# Design review of an antibody Fv against a replication protein A domain

Target, the replication protein A 70 kDa DNA-binding subunit B/D first OB fold domain-containing protein from Trifolieae: MAGRFDFLCDAVPGRTSWRFKVRVSRIWEVTGYMRADQVNAVEMVLLDSKGGKIQATLRKQLLYLFQRMLEEELVYVMSFFTVTPSSGAYRSTHHPYKLVFQMKTRIELCESPEIPRYGLSLSTIAEISAVRG

Starting Fv: VH: QVQLVQSGAEVKKPGASVKVSCKAFGYTFTHYYMHWVRQAPGQGLEWVGWIFPRRGDTNYAQKFQGRVTMTRDTSISTAYMELSRLRSDDTAVYYCARAYDTFGVLSIWGQGTMVTVSS VL: DIQMTQSPSSVSASVGDRVTIACRASESIDDGLNWYQQRPGKAPQLLIYAADDLFSGVPSRFSGSGSGTDFTLTINSLQPEDFATYYCQQIFTENPTFGGGTKLEIK

Predicted structure:
């Protein structure tokens, strides 16, 4: 019960008590228009074991809470998000919604991540690349 | 299992410096913020600053700017707080505390280090 | 820096009582508030984070509420081990600050 994970494909607005096991597949800073010296947000793409992808937004006011702990390619258990419609110039997935970090959001580094069932292990990536190459 | 073990009590004269250590056990030291919080006898908690061990980034309370230095040695999972130009009102117990899974939710505390400053 | 003001500074109560402790921020901190308990001679212990989330292992008689500037810690049916000093802490900024504490004493 307490150790179960939700899947990104099921994310909908209204519920905040989500618990996802995800890899941070991309992470980047968004700066203000004409003010490139100020970070306005951090955006990321999260990937789960079912191959689901969702964009997540970390707003400027919360950067200090989370940004240093987040690294591309690492796997986390992430919980407690607001789910909102995906919109705007920074859309990077086809998911109709995105996750928004909150003060309540928790991220926990997976100390010994298994090869995830969502198909984006290093081994799986290498196999796909070899077939094409 | 997860714990923080601090160095022993120190007695110092005004004008001296003190360096308190905090050794981390049972978790990946570099992935969590470490805060330093002090408490003068009979007084409340006062935030001194934090360090993020992976990069060594620090932030200090304005009151301590110029007198405090927080460092770490990642090879031995140990954080340090050095306070210089000590005054009698720096007499306090100094705690290290690890953030839970976010910046400043302090779930794991060291046992405290008493620093006494007297002439 | 954001100032955190706790009230009362002390309160006397009996085992079984319900006690509330207030914490006020000098500006909005959304729900970026934590509560700590400190028993005499011990390090502080986390009780509540994000204003109302109970930390693992903390008894359900503790609860938190509030957002913005006004926050409350409530202890239902006090137990002997609850006689301690309680601190709020904001983490809404990179410079966390603590309240002055509320000492809960046995009547």
């Amino acid at each position: 019960m307490a150790g179960r994970f939700d899947f990104l494909c099921d994310a909908v607005p209204g519920r905040t008590s989500w618990r996802f096991k995800v890899r941070v597949s991309r992470i980047w800073e968004v700066t203000g228009y004409m003010r490139a010296d100020q970070v306005n947000a951090v955006e990321m793409v999260l990937l789960d074991s079912k191959g689901g992808k969702i964009q997540a937004t970390l707003r400027k006011q919360l950067l200090y809470l989370f940004q240093r702990m987040l690294e591309e390619e690492l796997v986390y258990v992430m919980s407690f998000f607001t789910v909102t419609p995906s919109s705007g110039a920074y859309r990077s997935t086809h998911h109709p919604y995105k996750l928004v970090f909150q003060m309540k959001t928790r991220i926990e580094l997976c100390e010994s991540p298994e090869i995830p069932r969502y198909g984006l292990s290093l081994s799986t990536i290498a196999e796909i690349s070899a077939v094409r190459g | 299992q997860v714990q923080l073990v601090q160095s022993g009590a120190e007695v110092k004269k005004p004008g001296a410096s003190v360096k308190v250590s905090c050794k981390a056990f049972g978790y990946t030291f570099t992935h969590y913020y470490m805060h330093w919080v002090r408490q003068a006898p009979g007084q409340g908690l006062e935030w001194v600053g934090w360090i993020f061990p992976r990069r060594g980034d620090t932030n200090y309370a304005q009151k301590f700017q110029g007198r405090v230095t927080m460092t770490r040695d990642t090879s031995i999972s140990t954080a340090y707080m050095e306070l210089s130009r000590l005054r009698s009102d720096d007499t306090a117990v100094y705690y290290c505390a690890r953030a839970y899974d976010t910046f400043g939710v302090l779930s794991i505390w060291g046992q405290g280090t008493m620093v006494t400053v007297s002439s | 820096d954001i100032q955190m003001t706790q009230s009362p500074s002390s309160v006397s109560a009996s085992v079984g009582d319900r006690v509330t402790i207030a914490c006020r921020a000098s500006e909005s901190i959304d729900d970026g508030l934590n509560w700590y308990q400190q028993r005499p001679g011990k390090a502080p212990q986390l009780l509540i984070y994000a204003a109302d989330d109970l930390f693992s292992g903390v008894p359900s008689r503790f609860s938190g509420s509030g957002s913005g500037t006004d926050f409350t810690l409530t202890i239902n049916s006090l137990q002997p081990e609850d006689f301690a000093t309680y601190y709020c802490q904001q983490i809404f900024t990179e410079n966390p600050t603590f309240g002055g504490g509320t000492k809960l004493e046995i009547k």

The site centered on the target's helical residues Y64, L65, F66, R68 and M69, and on a loop and strand running from M103 to L109. The heavy chain (HC) covered the helix and strand, while the light chain (LC) met Y64, M103, K104 and R106. Binder residues are marked HC or LC, unmarked residues are the target's, and numbering is sequential along each chain.

All structures and binding outcomes were computed rather than measured. Each candidate was made from the running best, initially the starting Fv, and compared with it.

1. From what the model said, HC Y to I at position 33 with HC D to L at position 57 likely diminished binding greatly. HC Y33 had lain against R68 and M69 and hydrogen-bonded to R68 and the Y64 backbone, while HC D57 formed a salt bridge with R68. No reliable pose emerged, but removing two polar partners from one arginine was a plausible cost. Neither mutation was kept.

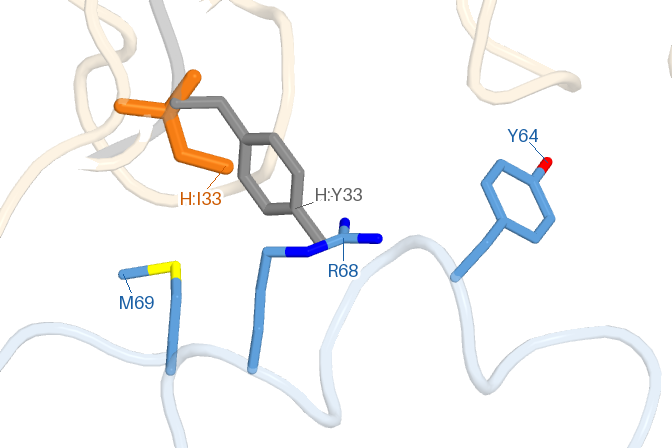
HC Y to I at position 33 is shown with the old side chain gray, the new one orange, and target Y64, R68 and M69 blue. Each close-up shows one of several predicted models, with close polar atoms joined by dashes; some don't hold up in repeat predictions, and the text doesn't count them.

2. For the candidate with HC Y to W at position 33 and LC E to S at position 94, predicted affinity fell sharply. The complex was too uncertain to read, and the pair was dropped. Tryptophan may have crowded the helix at R68 and M69, or serine may have been too short to reach Y64 as LC E94 had.

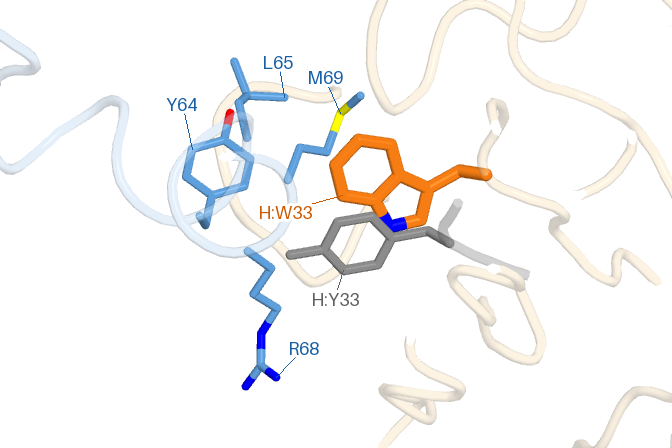
HC Y to W at position 33 appears beside target Y64, L65, R68 and M69.

3. In silico, the affinity of HC Y to K at position 33 with LC D to S at position 53 declined steeply, and both were discarded. The first put a positive charge where tyrosine had met R68, and the second removed an acid paired with K104. Both seemed ill suited to a basic surface, though no dependable structure confirmed this.

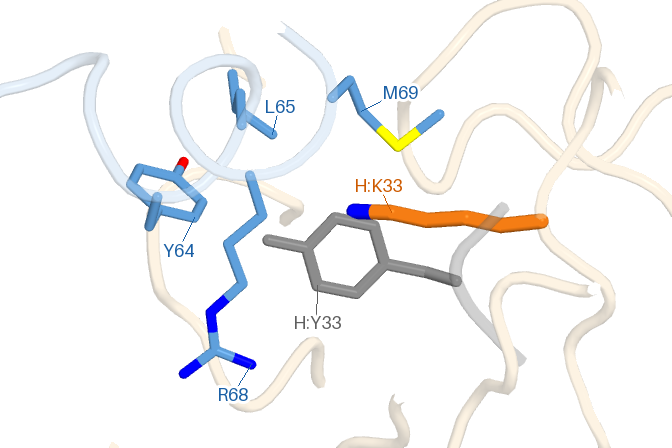
HC Y to K at position 33 is drawn with target Y64, L65, R68 and M69.

4. HC Y to F at position 33 with LC E to L at position 94 was predicted to be strongly unfavorable for binding. Phenylalanine retained the ring but lacked the hydroxyl, while leucine replaced an acid beside Y64 with a hydrophobic group. Without a credible pose, the loss could not be assigned to either, and the running best stood.

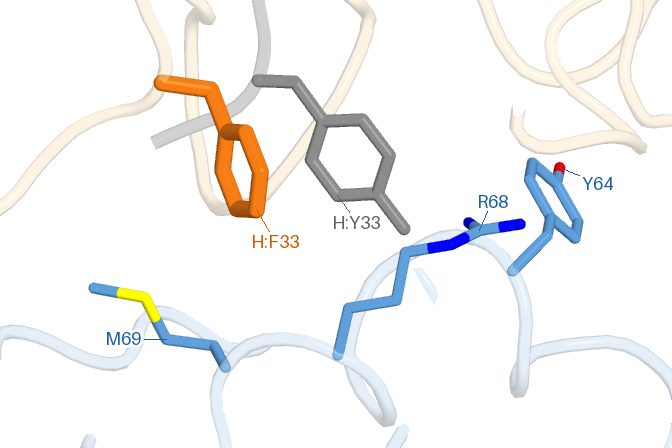
HC Y to F at position 33 is shown near target Y64, R68 and M69.

5. By the model's account, LC G to L at position 32 with LC E to R at position 94 likely weakened binding severely. LC G32 had only grazed M103, and LC E94 had rested on Y64. The new contacts were unresolved, leaving added bulk and charge reversal as possible causes. Neither mutation went forward.

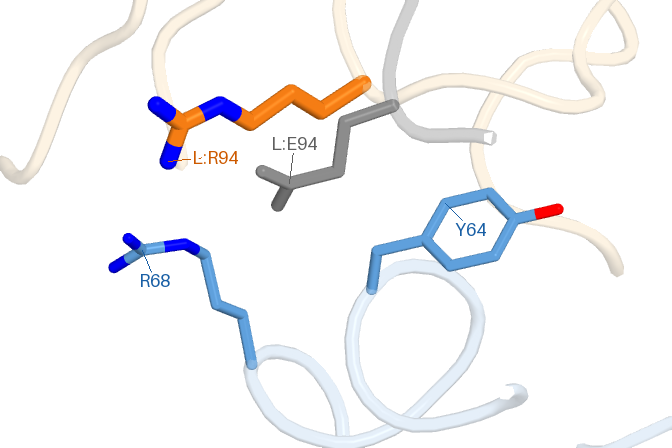
LC E to R at position 94 appears with target Y64 and R68.

6. With HC T to N at position 102 and LC D to E at position 31, expected affinity stayed about level. HC T102 had touched F66 and R106; asparagine kept F66 and traded R106 for hydrogen bonds to the T105 and I107 backbone. LC E31 lost the aspartate's contact with M103, and HC Y33 lost M69. Gains and losses may have cancelled, and the running best was unchanged.

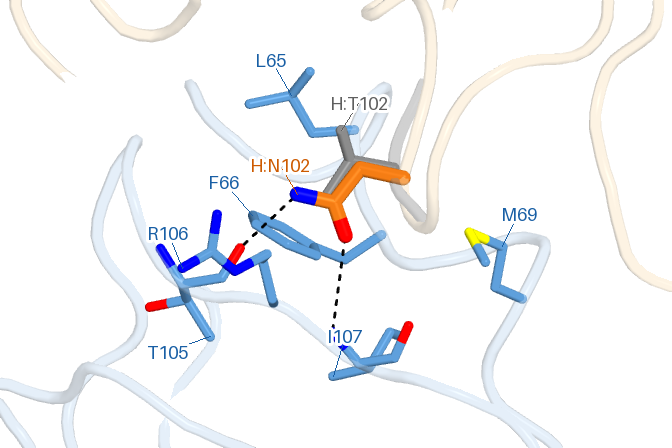
HC T to N at position 102 is shown among target residues including F66, T105, R106 and I107.

7. Computed affinity for HC H to V at position 31 with HC Y to E at position 100 dropped far below the running best. HC H31 had leaned on L109 and HC Y100 on R106. Losing both rings may have loosened the hold on the strand, but the candidate could not be placed reliably and was set aside.

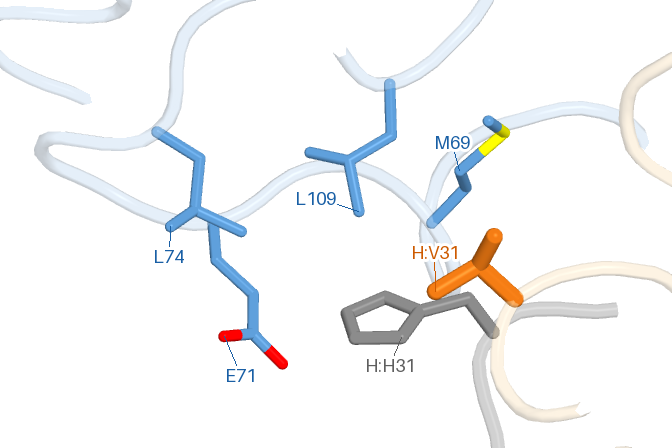
HC H to V at position 31 is drawn with target M69, E71, L74 and L109.

8. HC F to Y at position 52 with LC A to E at position 50 was modelled as unfavorable for binding. HC F52 had sat against R68 and M69, and LC A50 against K104. These close contacts may have tolerated larger polar groups poorly, although no trustworthy pose showed it. Both mutations were dropped.

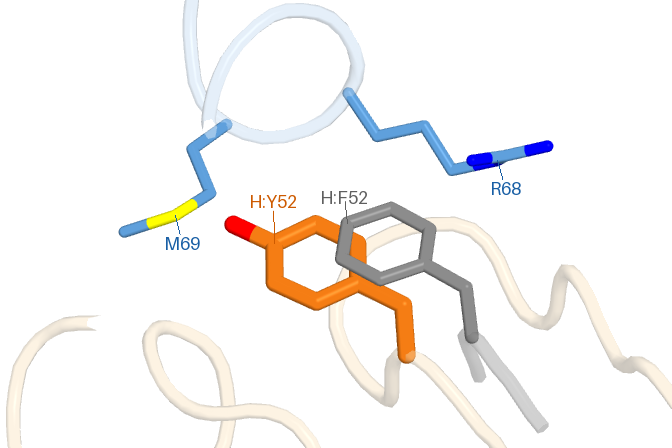
HC F to Y at position 52 appears beside target R68 and M69.

9. The model suggested that HC R to F at position 54 with LC I to M at position 91 likely diminished binding. HC R54 had made a salt bridge with E71 and a hydrogen bond to the R68 backbone, neither available to a phenylalanine side chain. LC I91 had bonded to Y64 through its backbone, which methionine could in principle preserve. The pose was uncertain, and neither mutation was retained.

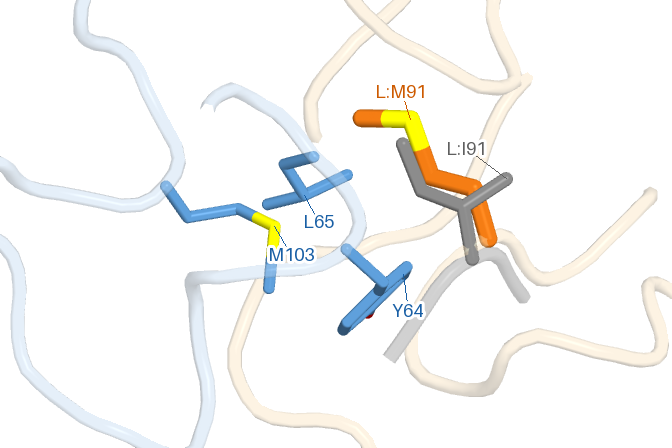
LC I to M at position 91 is shown with target Y64, L65 and M103.

10. For HC F to I at position 103 with LC T to W at position 93, predicted affinity fell a long way. HC F103 had covered Y64 and L65 and shared a backbone hydrogen bond with L65, whereas LC T93 scarcely reached Y64. Branching near that bond or the tryptophan's bulk may have interfered, but no clear structure resulted. The pair was discarded.

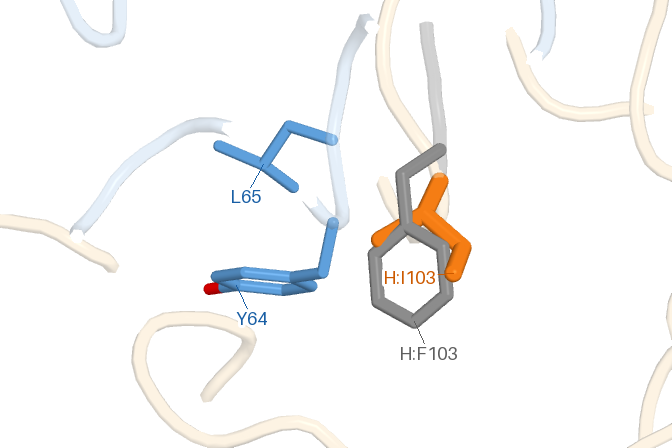
HC F to I at position 103 is drawn beside target Y64 and L65.

11. In silico, affinity with HC T to N at position 102 and LC I to Y at position 91 improved over the running best. LC Y91 kept the backbone hydrogen bond to Y64 and added contact with L65 and M103. HC N102 held F66 but gave up R106, and the HC T28 backbone gained a hydrogen bond to E111. A ring bridging helix and loop was a plausible benefit, though neither mutation was tested alone. Both were carried forward.

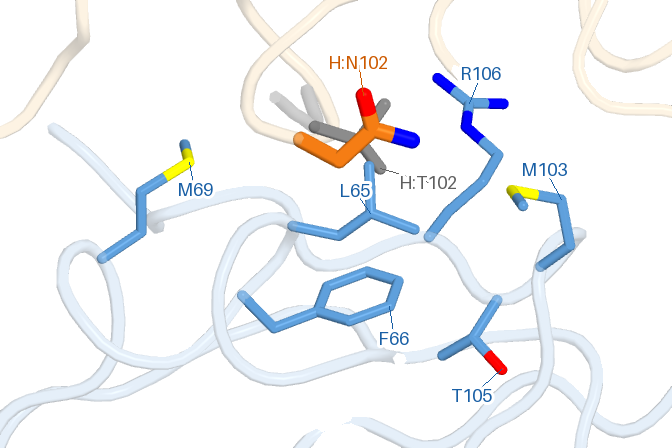
HC T to N at position 102 appears among target residues including L65, F66, M103 and R106.

12. HC F to G at position 103 with HC G to M at position 104 was predicted to be favorable for binding. HC G103 preserved the backbone bond with L65, while HC M104, at a position previously without steady contact, took over the ring's packing against Y64 and L65. A flexible hydrophobic side chain one residue along may have fitted the helix better. This became the running best.

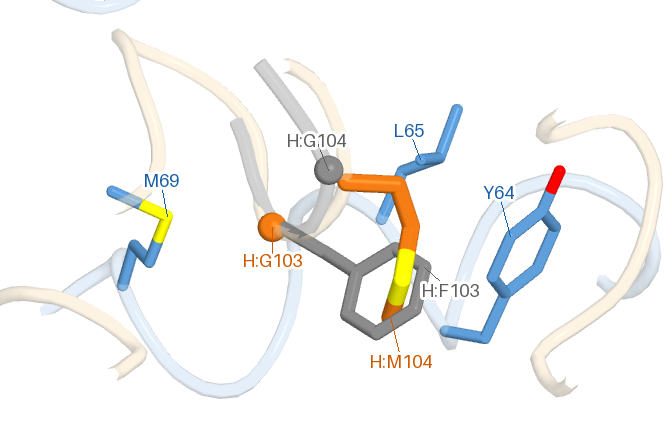
HC F to G at position 103 and HC G to M at position 104 are shown with target Y64, L65 and M69.

13. According to the model, HC Y to F at position 33 with LC Y to G at position 49 likely enhanced binding. HC F33 stayed against R68 and M69 without the tyrosine's hydrogen bonds, and the LC framework mutation removed a faint contact with R106. LC D53 gained a salt bridge with R106, HC D101 gained a backbone bond with I107, and HC Y100 exchanged a hydrogen bond to R106 for contact with E108. HC H31 lost M69 and Y76. Removing the LC ring may have let the residues around R106 resettle. Both were kept, and the contrast with candidate 4 suggested that the HC mutation's partner or background mattered.

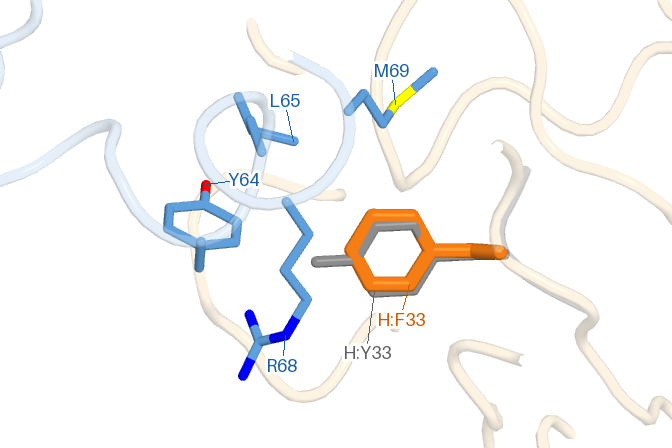
HC Y to F at position 33 is drawn with target Y64, L65, R68 and M69.

14. With HC A to E at position 99 and LC D to E at position 31, modelled affinity fell sharply. HC A99 had made no steady contact; glutamate formed a salt bridge with R68, but the pose shifted and R68 lost its HC D57 salt bridge and HC F52 packing. HC Y32 moved from M69 to E108, HC R55 bonded to the R68 backbone, and LC E31 again lost M103. The new acid may have competed with a better arrangement around R68. Neither mutation was kept.

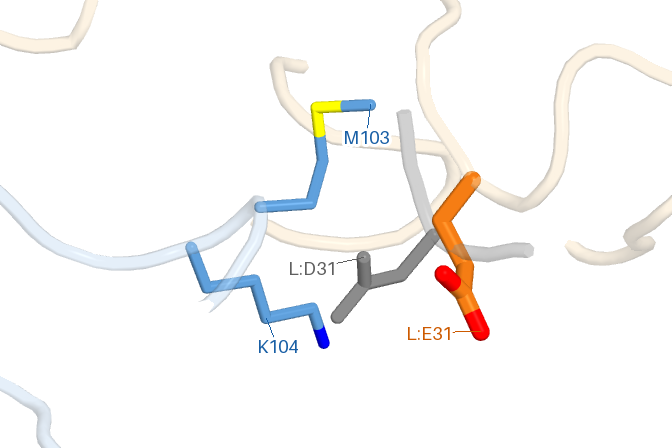
LC D to E at position 31 appears beside target M103 and K104.

15. In silico, the affinity of HC G to V at position 103 with LC D to N at position 52 declined greatly. Valine kept the L65 backbone bond and added contact with L65 and M69, while HC Y32 lost M69. LC N52 reduced the K104 salt bridge to a hydrogen bond. The lost charge or a branched residue in the loop may have outweighed the extra contact, and the running best stood.

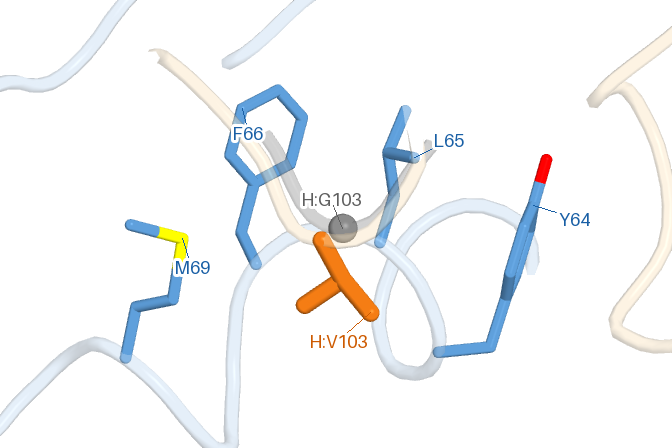
HC G to V at position 103 is shown with target Y64, L65, F66 and M69.

The best design overall was candidate 13, with a confidently modelled interface and predicted binding far better than at the start. It carried HC F33, HC N102, HC G103, HC M104, LC G49 and LC Y91.

Final Fv: VH: QVQLVQSGAEVKKPGASVKVSCKAFGYTFTHYFMHWVRQAPGQGLEWVGWIFPRRGDTNYAQKFQGRVTMTRDTSISTAYMELSRLRSDDTAVYYCARAYDNGMVLSIWGQGTMVTVSS VL: DIQMTQSPSSVSASVGDRVTIACRASESIDDGLNWYQQRPGKAPQLLIGAADDLFSGVPSRFSGSGSGTDFTLTINSLQPEDFATYYCQQYFTENPTFGGGTKLEIK

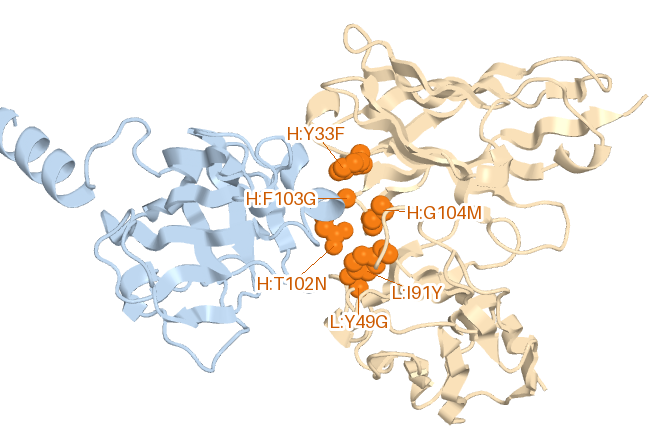
The whole final complex is shown with the target pale blue, the binder pale orange and the side chains that differ from the start as orange spheres.

On the helix, the predictions favored hydrophobic cover anchored by backbone hydrogen bonds. HC M104 and aromatic LC Y91 lay over L65, HC N102 met F66, and the backbones of HC G103, LC Y91 and LC F92 bonded to L65 or Y64. Around R68 they favored the rings of HC F33, HC W50 and HC F52, together with the acid HC D57. Elsewhere they favored complementary charges: HC D101 and LC D53 for R106, LC D52 for K104, and HC R54 for E71.

Because mutations came in pairs, the cautions were less certain. The predictions disfavored candidates that removed a salt-bridge partner, added a competing acid near R68, replaced LC E94, put isoleucine, lysine or tryptophan at HC position 33, or put a beta-branched residue at HC position 103.